The target is the ascorbate-specific PTS system EIIA component from Mycoplasmoidales.

Target sequence: MTSNDLIAFHKGNISWQESIRLAVSLLVKNNIAESGLADEIIKSTLKYGPYYVIAEKVALAHTAVCEYNKKPGMSLVIFENAIKFSENQKHEVNLLFCMSAIDSDSHMGILQKFANTLSQKDIVSKILNESDKTKIYEIFKGLI

Starting nanobody, numbered sequentially like the target: EVQLVESGGGLVQAGGSLRLSCVASGIRYYETQRAWYRQPPGNERDWVATIWRWQDLEADSVKGRFTVSRDNAKNTLYLQMNSLEPEDTATYYCWDDNTAIWGQGTLVTVSS

Predicted complex (target, then binder):
């Protein structure tokens, strides 16, 4: 696996459901998750709302550990046009991460690294202005 | 044993305020994503607000009126509810993302 297998850019408009399927597809390609994970995340979103929209422009798509989680890992899809997870502008997303965890420890390990990376100053705008996947991979080294 | 215990519910007049608490025990990682949900009578459970580390987000229906916060030393999650309306009447539940555990709920009734 090279630096570009878990990060994708997307142009055009796409539904939040299809954005989840796209982010999960990167995990499936890399044997980190099975495609059923997308259906579980979508089902959880419909039942509970977009609880994983965690900051302006940023979501960390996931659900409770399930049979479709094969390995700990994360994908990122970067959307030129914001994904609307609701009518609320705060629920608009340009950076869609998707997480797979196999237990509470791997779940927390991913969250801690993710939070530390995303708390860097101006990191969201830096990523959005970067067109070189290799540079984006370096920001997330050890996570993606 | 992982456990979440909500408290602070009760009867309050419209326009009033209420502060809910959720004490966690047996949870090793205090930096997990935590959330409040509510279940109005006869309805499904709806998301209210989420806090994770330094970031928080609230549902449209409570925007500007409810604030989620936490006290890591007490392993406690709070929901400050202001400008309460009868539509806010619900059982309020605490949830932990890492363990996928729910609390038992605390009933909030807002009278007109």
């Amino acid at each position: 696996m090279t630096s570009n297998d878990l990060i994708a850019f997307h142009k055009g408009n796409i539904s939040w459901q299809e954005s989840i399927r796209l982010a999960v597809s990167l995990l499936v390609k890399n044997n980190i998750a099975e495609s059923g994970l997308a259906d579980e995340i979508i089902k959880s979103t419909l039942k509970y709302g977009p609880y994983y929209v965690i900051a302006e422009k940023v979501a960390l798509a996931h659900t409770a550990v399930c049979e479709y989680n094969k390995k700990p890992g994360m994908s990122l899809v970067i959307f030129e046009n914001a994904i609307k997870f609701s009518e609320n502008q705060k629920h608009e997303v340009n950076l869609l991460f998707c997480m797979s965890a196999i237990d509470s420890d791997s779940h927390m390990g991913i969250l801690q690294k993710f939070a530390n990376t995303l708390s860097q100053k101006d990191i969201v705008s830096k990523i959005l202005n970067e067109s070189d996947k290799t540079k984006i991979y370096e920001i997330f080294k050890g996570l993606i | 044993e992982v456990q979440l215990v909500e408290s602070g519910g009760g009867l309050v007049q419209a326009g009033g305020s209420l502060r809910l608490s959720c004490v966690a025990s047996g949870i090793r990682y205090y930096e997990t994503q935590r959330a409040w949900y509510r279940q109005p009578p006869g309805n499904e459970r709806d998301w209210v607000a989420t806090i994770w580390r330094w970031q928080d987000l609230e549902a449209d229906s409570v925007k500007g009126r409810f604030t989620v916060s936490r006290d890591n030393a007490k392993n406690t999650l709070y929901l400050q509810m202001n400008s309460l309306e009868p539509e806010d009447t619900a059982t309020y539940y605490c949830w932990d993302d890492n363990t996928a555990i729910w609390g038992q709920g605390t009933l909030v009734t807002v009278s007109s």

All structures and binding outcomes here are computer predictions, and none has been measured.

## Mutant 1: Q55N/D97L

With Q55N in CDR2 and D97L in CDR3, the nanobody scores below the starting design, which serves as the first baseline. One substitution shortens an amide side chain, and the other replaces an acid with a hydrocarbon. Neither design docks in a reliable position, so contacts cannot explain the difference.

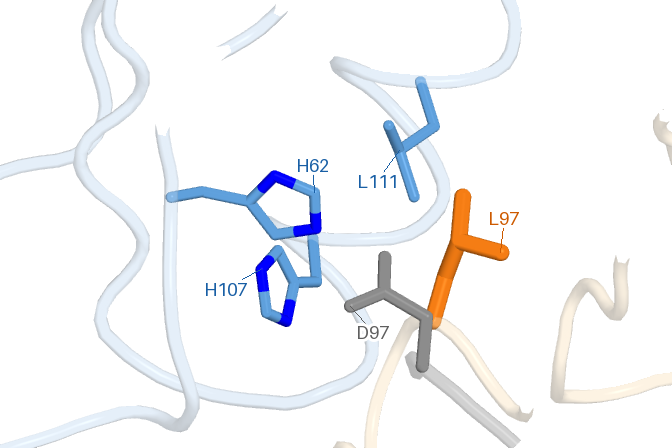
Binder substitution D97L near target H62, H107 and L111, with the old side chain in gray, the new one in orange and target residues in blue. Here and below, any dashes link polar atoms that lie close in one sampled model; a bond that most other predictions lack is treated as absent in the text.

## Mutant 2: Y29S/L57G

Predicted affinity decreases with Y29S in CDR1 and L57G in CDR2. Both remove hydrophobic bulk, but the binding mode remains undefined, and the loss cannot be traced to either site.

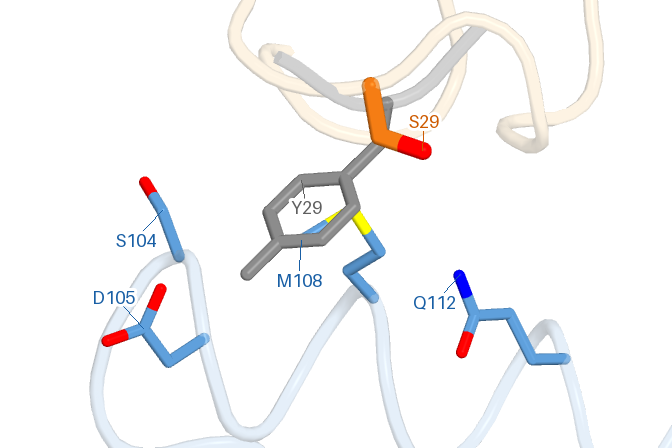
Binder substitution Y29S beside target S104, D105, M108 and Q112.

## Mutant 3: E58N/D97G

The pair E58N/D97G, which removes a negative charge from each of CDR2 and CDR3, is predicted to bind worse. Again there is no trustworthy placement from which to read a cause, and the starting design remains the baseline.

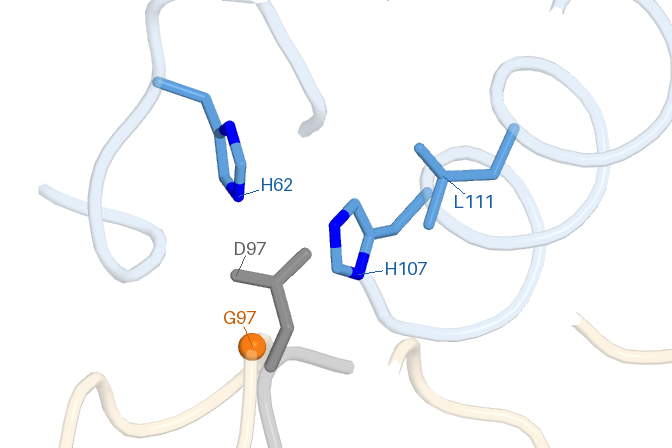
Binder substitution D97G with target H62, H107 and L111.

## Mutant 4: Q33W/D56T

Q33W in CDR1 and D56T in CDR2 give a mutant that is predicted to bind better, and both are carried forward. A well-defined complex now appears. Binder W33 lies against target Y51, Y52, I54, L60, H62 and L111, and forms a hydrogen bond to the backbone of target Y51.

This largely aromatic and aliphatic patch plausibly suits an indole, which offers a broad nonpolar face along with an NH donor. Binder T56 makes no consistent contact. The structure therefore points toward the tryptophan, although the substitutions are not tested separately.

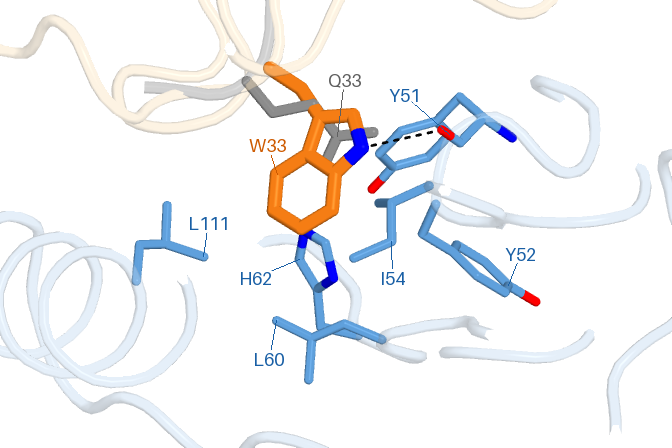
Binder substitution Q33W among target Y51, Y52, I54, L60, H62 and L111.

## Mutant 5: Y29L/W33Q

Combining Y29L with the reversion W33Q, both in CDR1, produces a mutant that scores far below the new baseline. The complex is no longer well defined. In the baseline, binder Y29 rests on target M108 while binder W33 covers the hydrophobic patch. A flexible, polar glutamine is probably a poor replacement for the indole, but the loss of the tyrosine ring may also contribute.

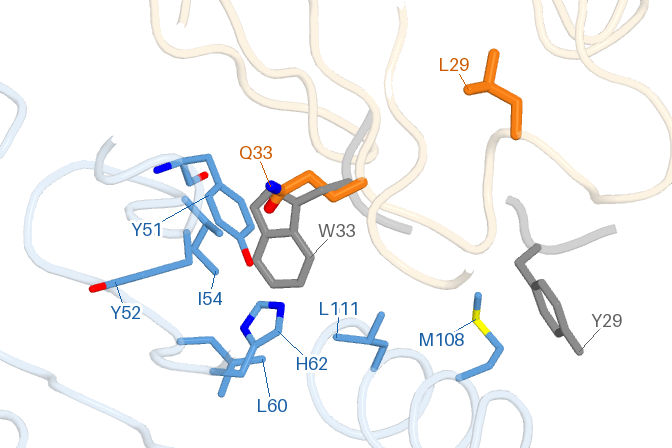
Binder substitutions W33Q and Y29L, overlaid on the baseline pose, with target Y51, Y52, I54, L60, H62, M108 and L111.

## Mutant 6: E31R/R53G

Predicted affinity decreases sharply with E31R in CDR1 and R53G in CDR2, and the mutant has no dependable binding mode. Both original residues touch one target helix: binder E31 meets Q112, and binder R53 lies against A115 and hydrogen-bonds to its backbone. Reversing the first charge or deleting the second side chain could each unsettle this edge of the interface.

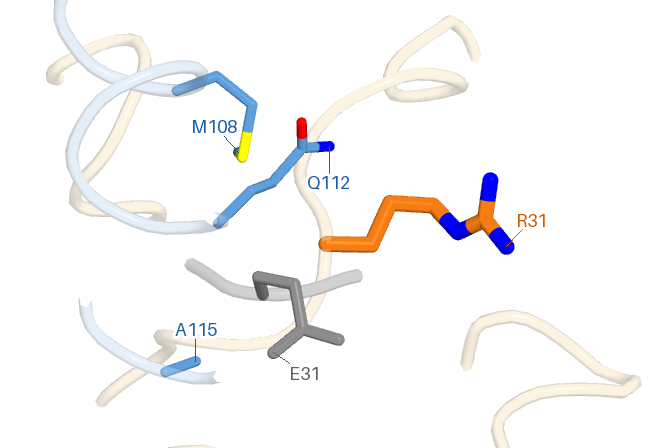
Binder substitution E31R, overlaid on the baseline pose, near target M108, Q112 and A115.

## Mutant 7: R53G/D97V/N98F

Joined with D97V and N98F in CDR3, R53G again yields a mutant predicted to bind much more weakly. No reliable complex remains. In the baseline, binder D97 hydrogen-bonds to target Y51, H62 and H107, while binder N98 bonds to target H107 and the backbone of M108.

Neither valine nor phenylalanine can supply these side-chain bonds, and glycine gives up the arginine's hold on target A115. So many simultaneous changes leave the cause unresolved.

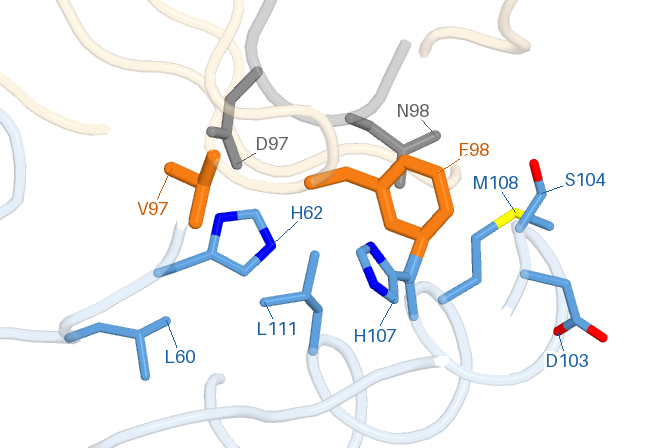
Binder substitutions N98F and D97V with target L60, H62, D103, S104, H107, M108 and L111.

## Mutant 8: W33F/D97Y

W33F/D97Y is predicted to bind far worse, and it too lacks a settled position on the target. Phenylalanine keeps binder position 33 aromatic, but it is smaller than tryptophan and has no donor for the backbone of target Y51. Tyrosine puts a large ring where the compact binder D97 meets target H62. Either underfilling the first site or crowding the second could be responsible.

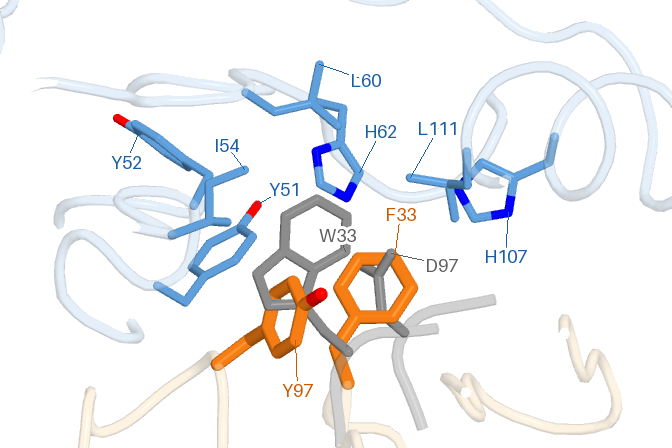
Binder substitutions W33F and D97Y with target Y51, Y52, I54, L60, H62, H107 and L111.

## Mutant 9: N98I/A100R

Predicted affinity increases with the CDR3 substitutions N98I/A100R, and this mutant becomes the baseline. Binder I98 gives up the asparagine's hydrogen bonds but stays against target H107 and M108, suggesting that nonpolar contact is sufficient there.

Whereas binder A100 makes no regular contact, R100 hydrogen-bonds to target S44 and Y51 and lies along Y48, T63 and A64. Its length and terminal donors seem well matched to hydroxyl groups beyond the reach of alanine. Binder W95 also gains contact with target Y48, while binder L57 leaves target V53 and binder D60 leaves target N88. The gain belongs to the pair, since neither substitution is made alone.

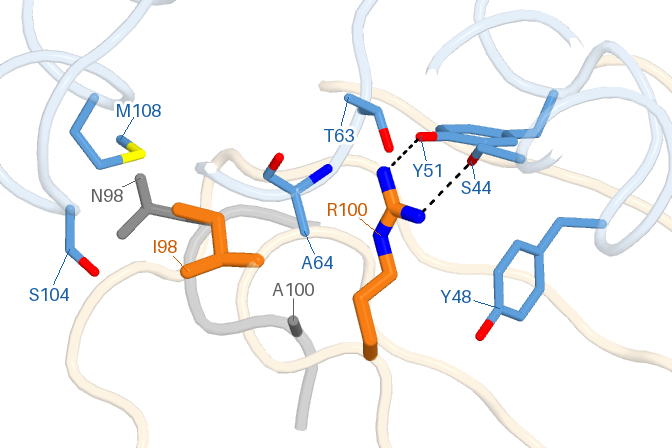
Binder substitutions N98I and A100R with target S44, Y48, Y51, T63, A64, S104 and M108.

## Mutant 10: Y30N/Q55L/D97V

With one substitution in each CDR, Y30N/Q55L/D97V scores far below the baseline. The nanobody can no longer be placed with confidence. In the baseline, binder Y30 has no persistent contact, binder Q55 touches target I54, and binder D97 hydrogen-bonds to target Y51 and H62. Valine cannot keep those bonds, but this mutant does not show whether their loss is what matters.

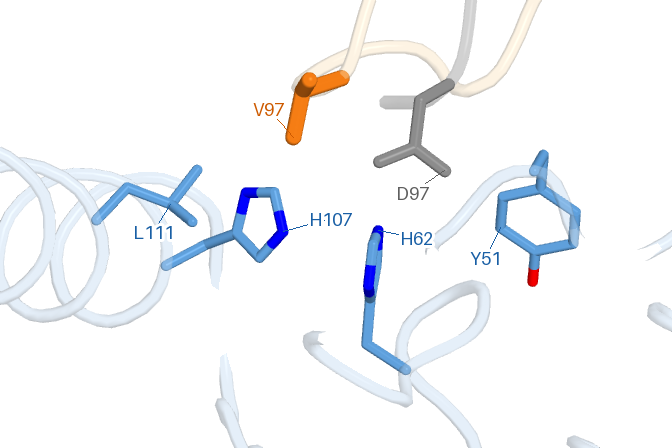
Binder substitution D97V near target Y51, H62, H107 and L111.

## Mutant 11: W52L/Q55L

The CDR2 pair W52L/Q55L is predicted to bind more weakly, and the nanobody shifts on the target. Binder W52 touches target I54, F114 and A115, whereas the smaller L52 meets L111 and A115. At binder position 55, the contact moves from target I54 to A115 and S119.

Binder D97 gains a hydrogen bond to target H107, but binder W33 and Y37 lose theirs to the backbones of target Y51 and Y48, and binder L57 leaves target K90. The leucines appear chemically suited to the helix, yet perhaps reach it only at a cost elsewhere.

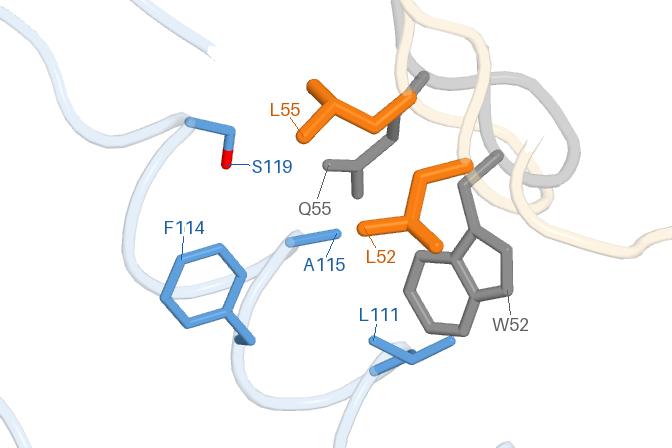
Binder substitutions W52L and Q55L, with the old binder overlaid on the new pose, beside target L111, F114, A115 and S119.

## Mutant 12: W52L/Q55L/L57G

When L57G accompanies W52L/Q55L, the mutant is predicted to bind much more tightly than the baseline, and all three substitutions are kept. Binder L52 now meets target L111, F114 and A115, and binder L55 meets I54, A115 and L118. Binder G57 gives up the leucine's contacts with target K90 and H91 and only grazes V53 and I54.

Elsewhere, binder T32 reaches target M108 and binder W47 reaches target Y51. The backbone of that tyrosine gains a hydrogen bond from binder T50 and loses the one from W33.

This mutant differs from the preceding one only by L57G, which isolates the benefit of glycine in this setting. Less bulk or greater backbone freedom probably lets CDR2 seat both leucines on the hydrophobic surface. The effect may depend on context, since mutant 2 also contains L57G and scores below its baseline.

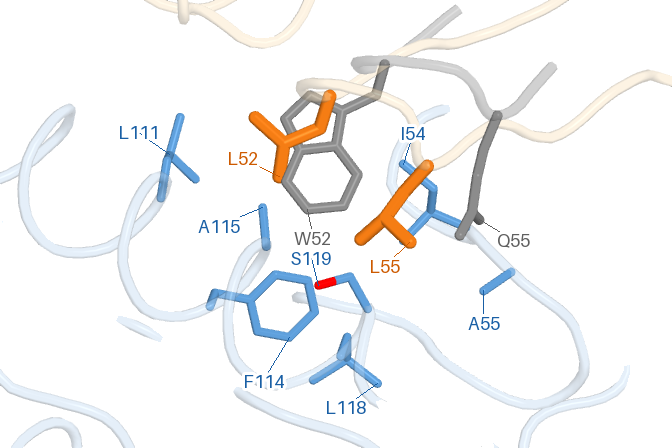
Binder substitutions W52L and Q55L with target I54, A55, L111, F114, A115, L118 and S119.

## Mutant 13: L52H/L55I

L52H/L55I, at the same two CDR2 sites, causes a large decrease in predicted affinity. Binder H52 keeps target L111 but loses F114 and A115. Binder I55 retains target I54 and A115 and exchanges L118 for A55. Binder T32 also parts from target M108, and binder D97 from target Y51.

A polar imidazole may suit this nonpolar surface poorly, and isoleucine, branched nearer the backbone, may not reach as leucine does.

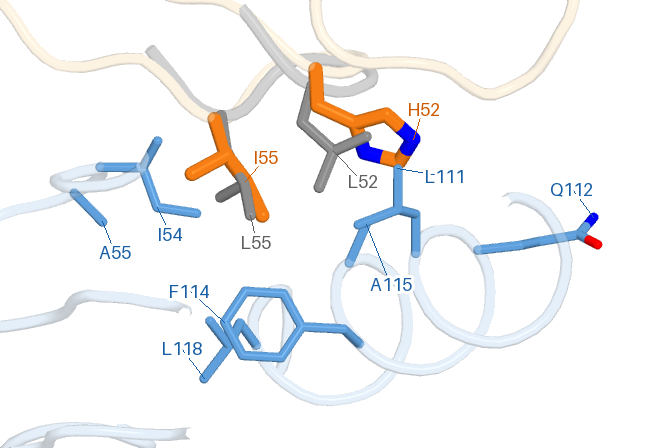
Binder substitutions L55I and L52H with target I54, A55, L111, Q112, F114, A115 and L118.

## Mutant 14: I51Y/R100F

A mutant carrying I51Y in CDR2 and R100F in CDR3 is predicted to bind far worse. Binder I51 only brushes target I54, and the tyrosine replacing it finds no lasting partner. Binder F100 touches target Y51, T63 and A64, but loses Y48 and cannot reproduce the arginine's hydrogen bonds to S44 and Y51.

The nanobody shifts, pulling W33 away from target Y51, Y52 and H62. New hydrogen bonds from binder Y37 to the target Y51 backbone, and from binder D46 to target N88, apparently do not compensate. Either substitution could drive the movement.

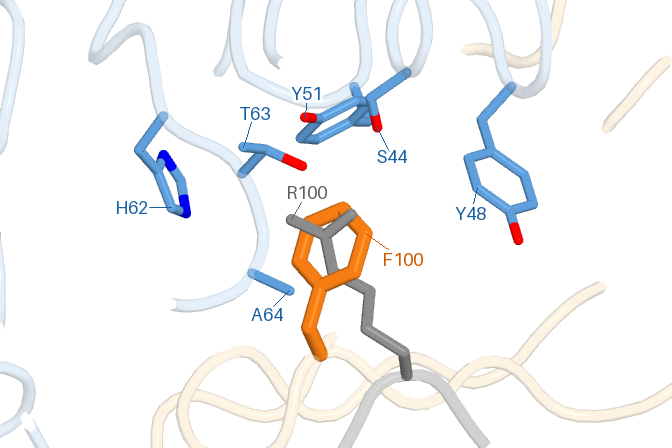
Binder substitution R100F with target S44, Y48, Y51, H62, T63 and A64.

## Mutant 15: Y30N/D97V

Y30N/D97V scores above the baseline and replaces it. Binder position 30 has no consistent contact with either side chain. Binder V97 stays against target Y51 but loses the aspartate's hydrogen bonds to Y51, H62 and H107. Binder L55 gains target F114, and the backbone hydrogen bond of binder T56 moves from target A55 to I54. Binder T32 leaves target M108, and binder L52 leaves target A115.

These contacts do not clearly explain the gain, although valine may avoid the cost of partly burying a charge. Both substitutions also occur in mutant 10, which lacks only W52L and L57G relative to this design. Their value thus seems to depend on the arrangement of CDR2.

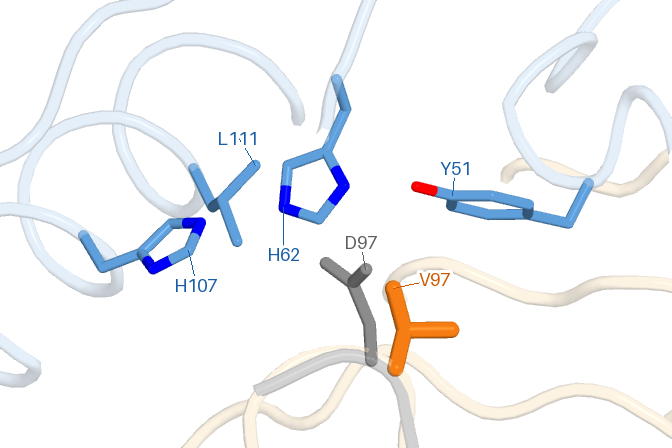
Binder substitution D97V beside target Y51, H62, H107 and L111.

## Mutant 16: T50Q/E58S

Predicted affinity decreases steeply with the CDR2 substitutions T50Q/E58S. Binder T50 lies against target Y51 and I54 and hydrogen-bonds to the Y51 backbone. The longer Q50 bonds to the I54 backbone instead and loses Y51. Binder S58 preserves the hydrogen bond to target H91, which comes from the binder's main chain.

Binder W47 also loses target Q89, and binder L55 loses target F114 and A115. Glutamine may be too long for its site and displace the loop, though an effect of removing the glutamate cannot be excluded.

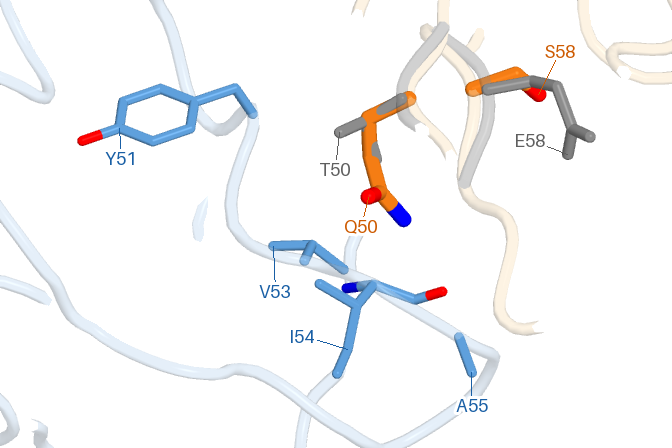
Binder substitutions T50Q and E58S with target Y51, V53, I54 and A55.

## The final design and what the target favors

The best design is mutant 15, Y30N/Q33W/W52L/Q55L/D56T/L57G/D97V/N98I/A100R relative to the start. It is predicted to bind far better than the starting nanobody, through a confidently modelled interface.

Final sequence: EVQLVESGGGLVQAGGSLRLSCVASGIRYNETWRAWYRQPPGNERDWVATILRWLTGEADSVKGRFTVSRDNAKNTLYLQMNSLEPEDTATYYCWDVITRIWGQGTLVTVSS

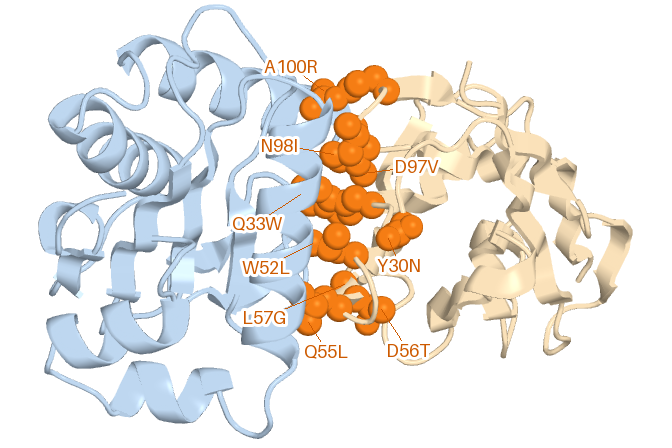
The final complex, with the target in pale blue, the binder in pale orange and side chains that differ from the start as orange spheres.

The predictions favor a hydrophobic center built around target Y51 and I54. Tryptophan at binder position 33 spans these residues along with Y52, L60, H62 and L111, and a short threonine at binder position 50 bonds to the Y51 backbone. Along the target helix, the favored side chains are aliphatic: binder I98 on H107 and L111, and leucines at 52 and 55 covering L111, F114, A115 and L118. The leucine pair is favored together with glycine at 57, and valine at 97 only once that CDR2 arrangement is present.

Toward the edges, the predictions favor aromatic and polar partners. Binder R100 bonds to target S44 and Y51, binder Y37, W95 and W102 gather around target Y48, and binder W47 covers target P50 and Y51. Binder Y29 rests on target M108, binder R53 bonds to target N116, and binder K63 forms a salt bridge with target E56.

Substitutions to avoid, with the caution that each is seen only in combination, include smaller residues at binder position 33, glutamine at 50, histidine at 52, glycine at 53, isoleucine at 55 and phenylalanine at 100. Overall, the predictions favor side chains that fit the nonpolar surface closely, with hydrogen bonds placed where they leave that fit undisturbed.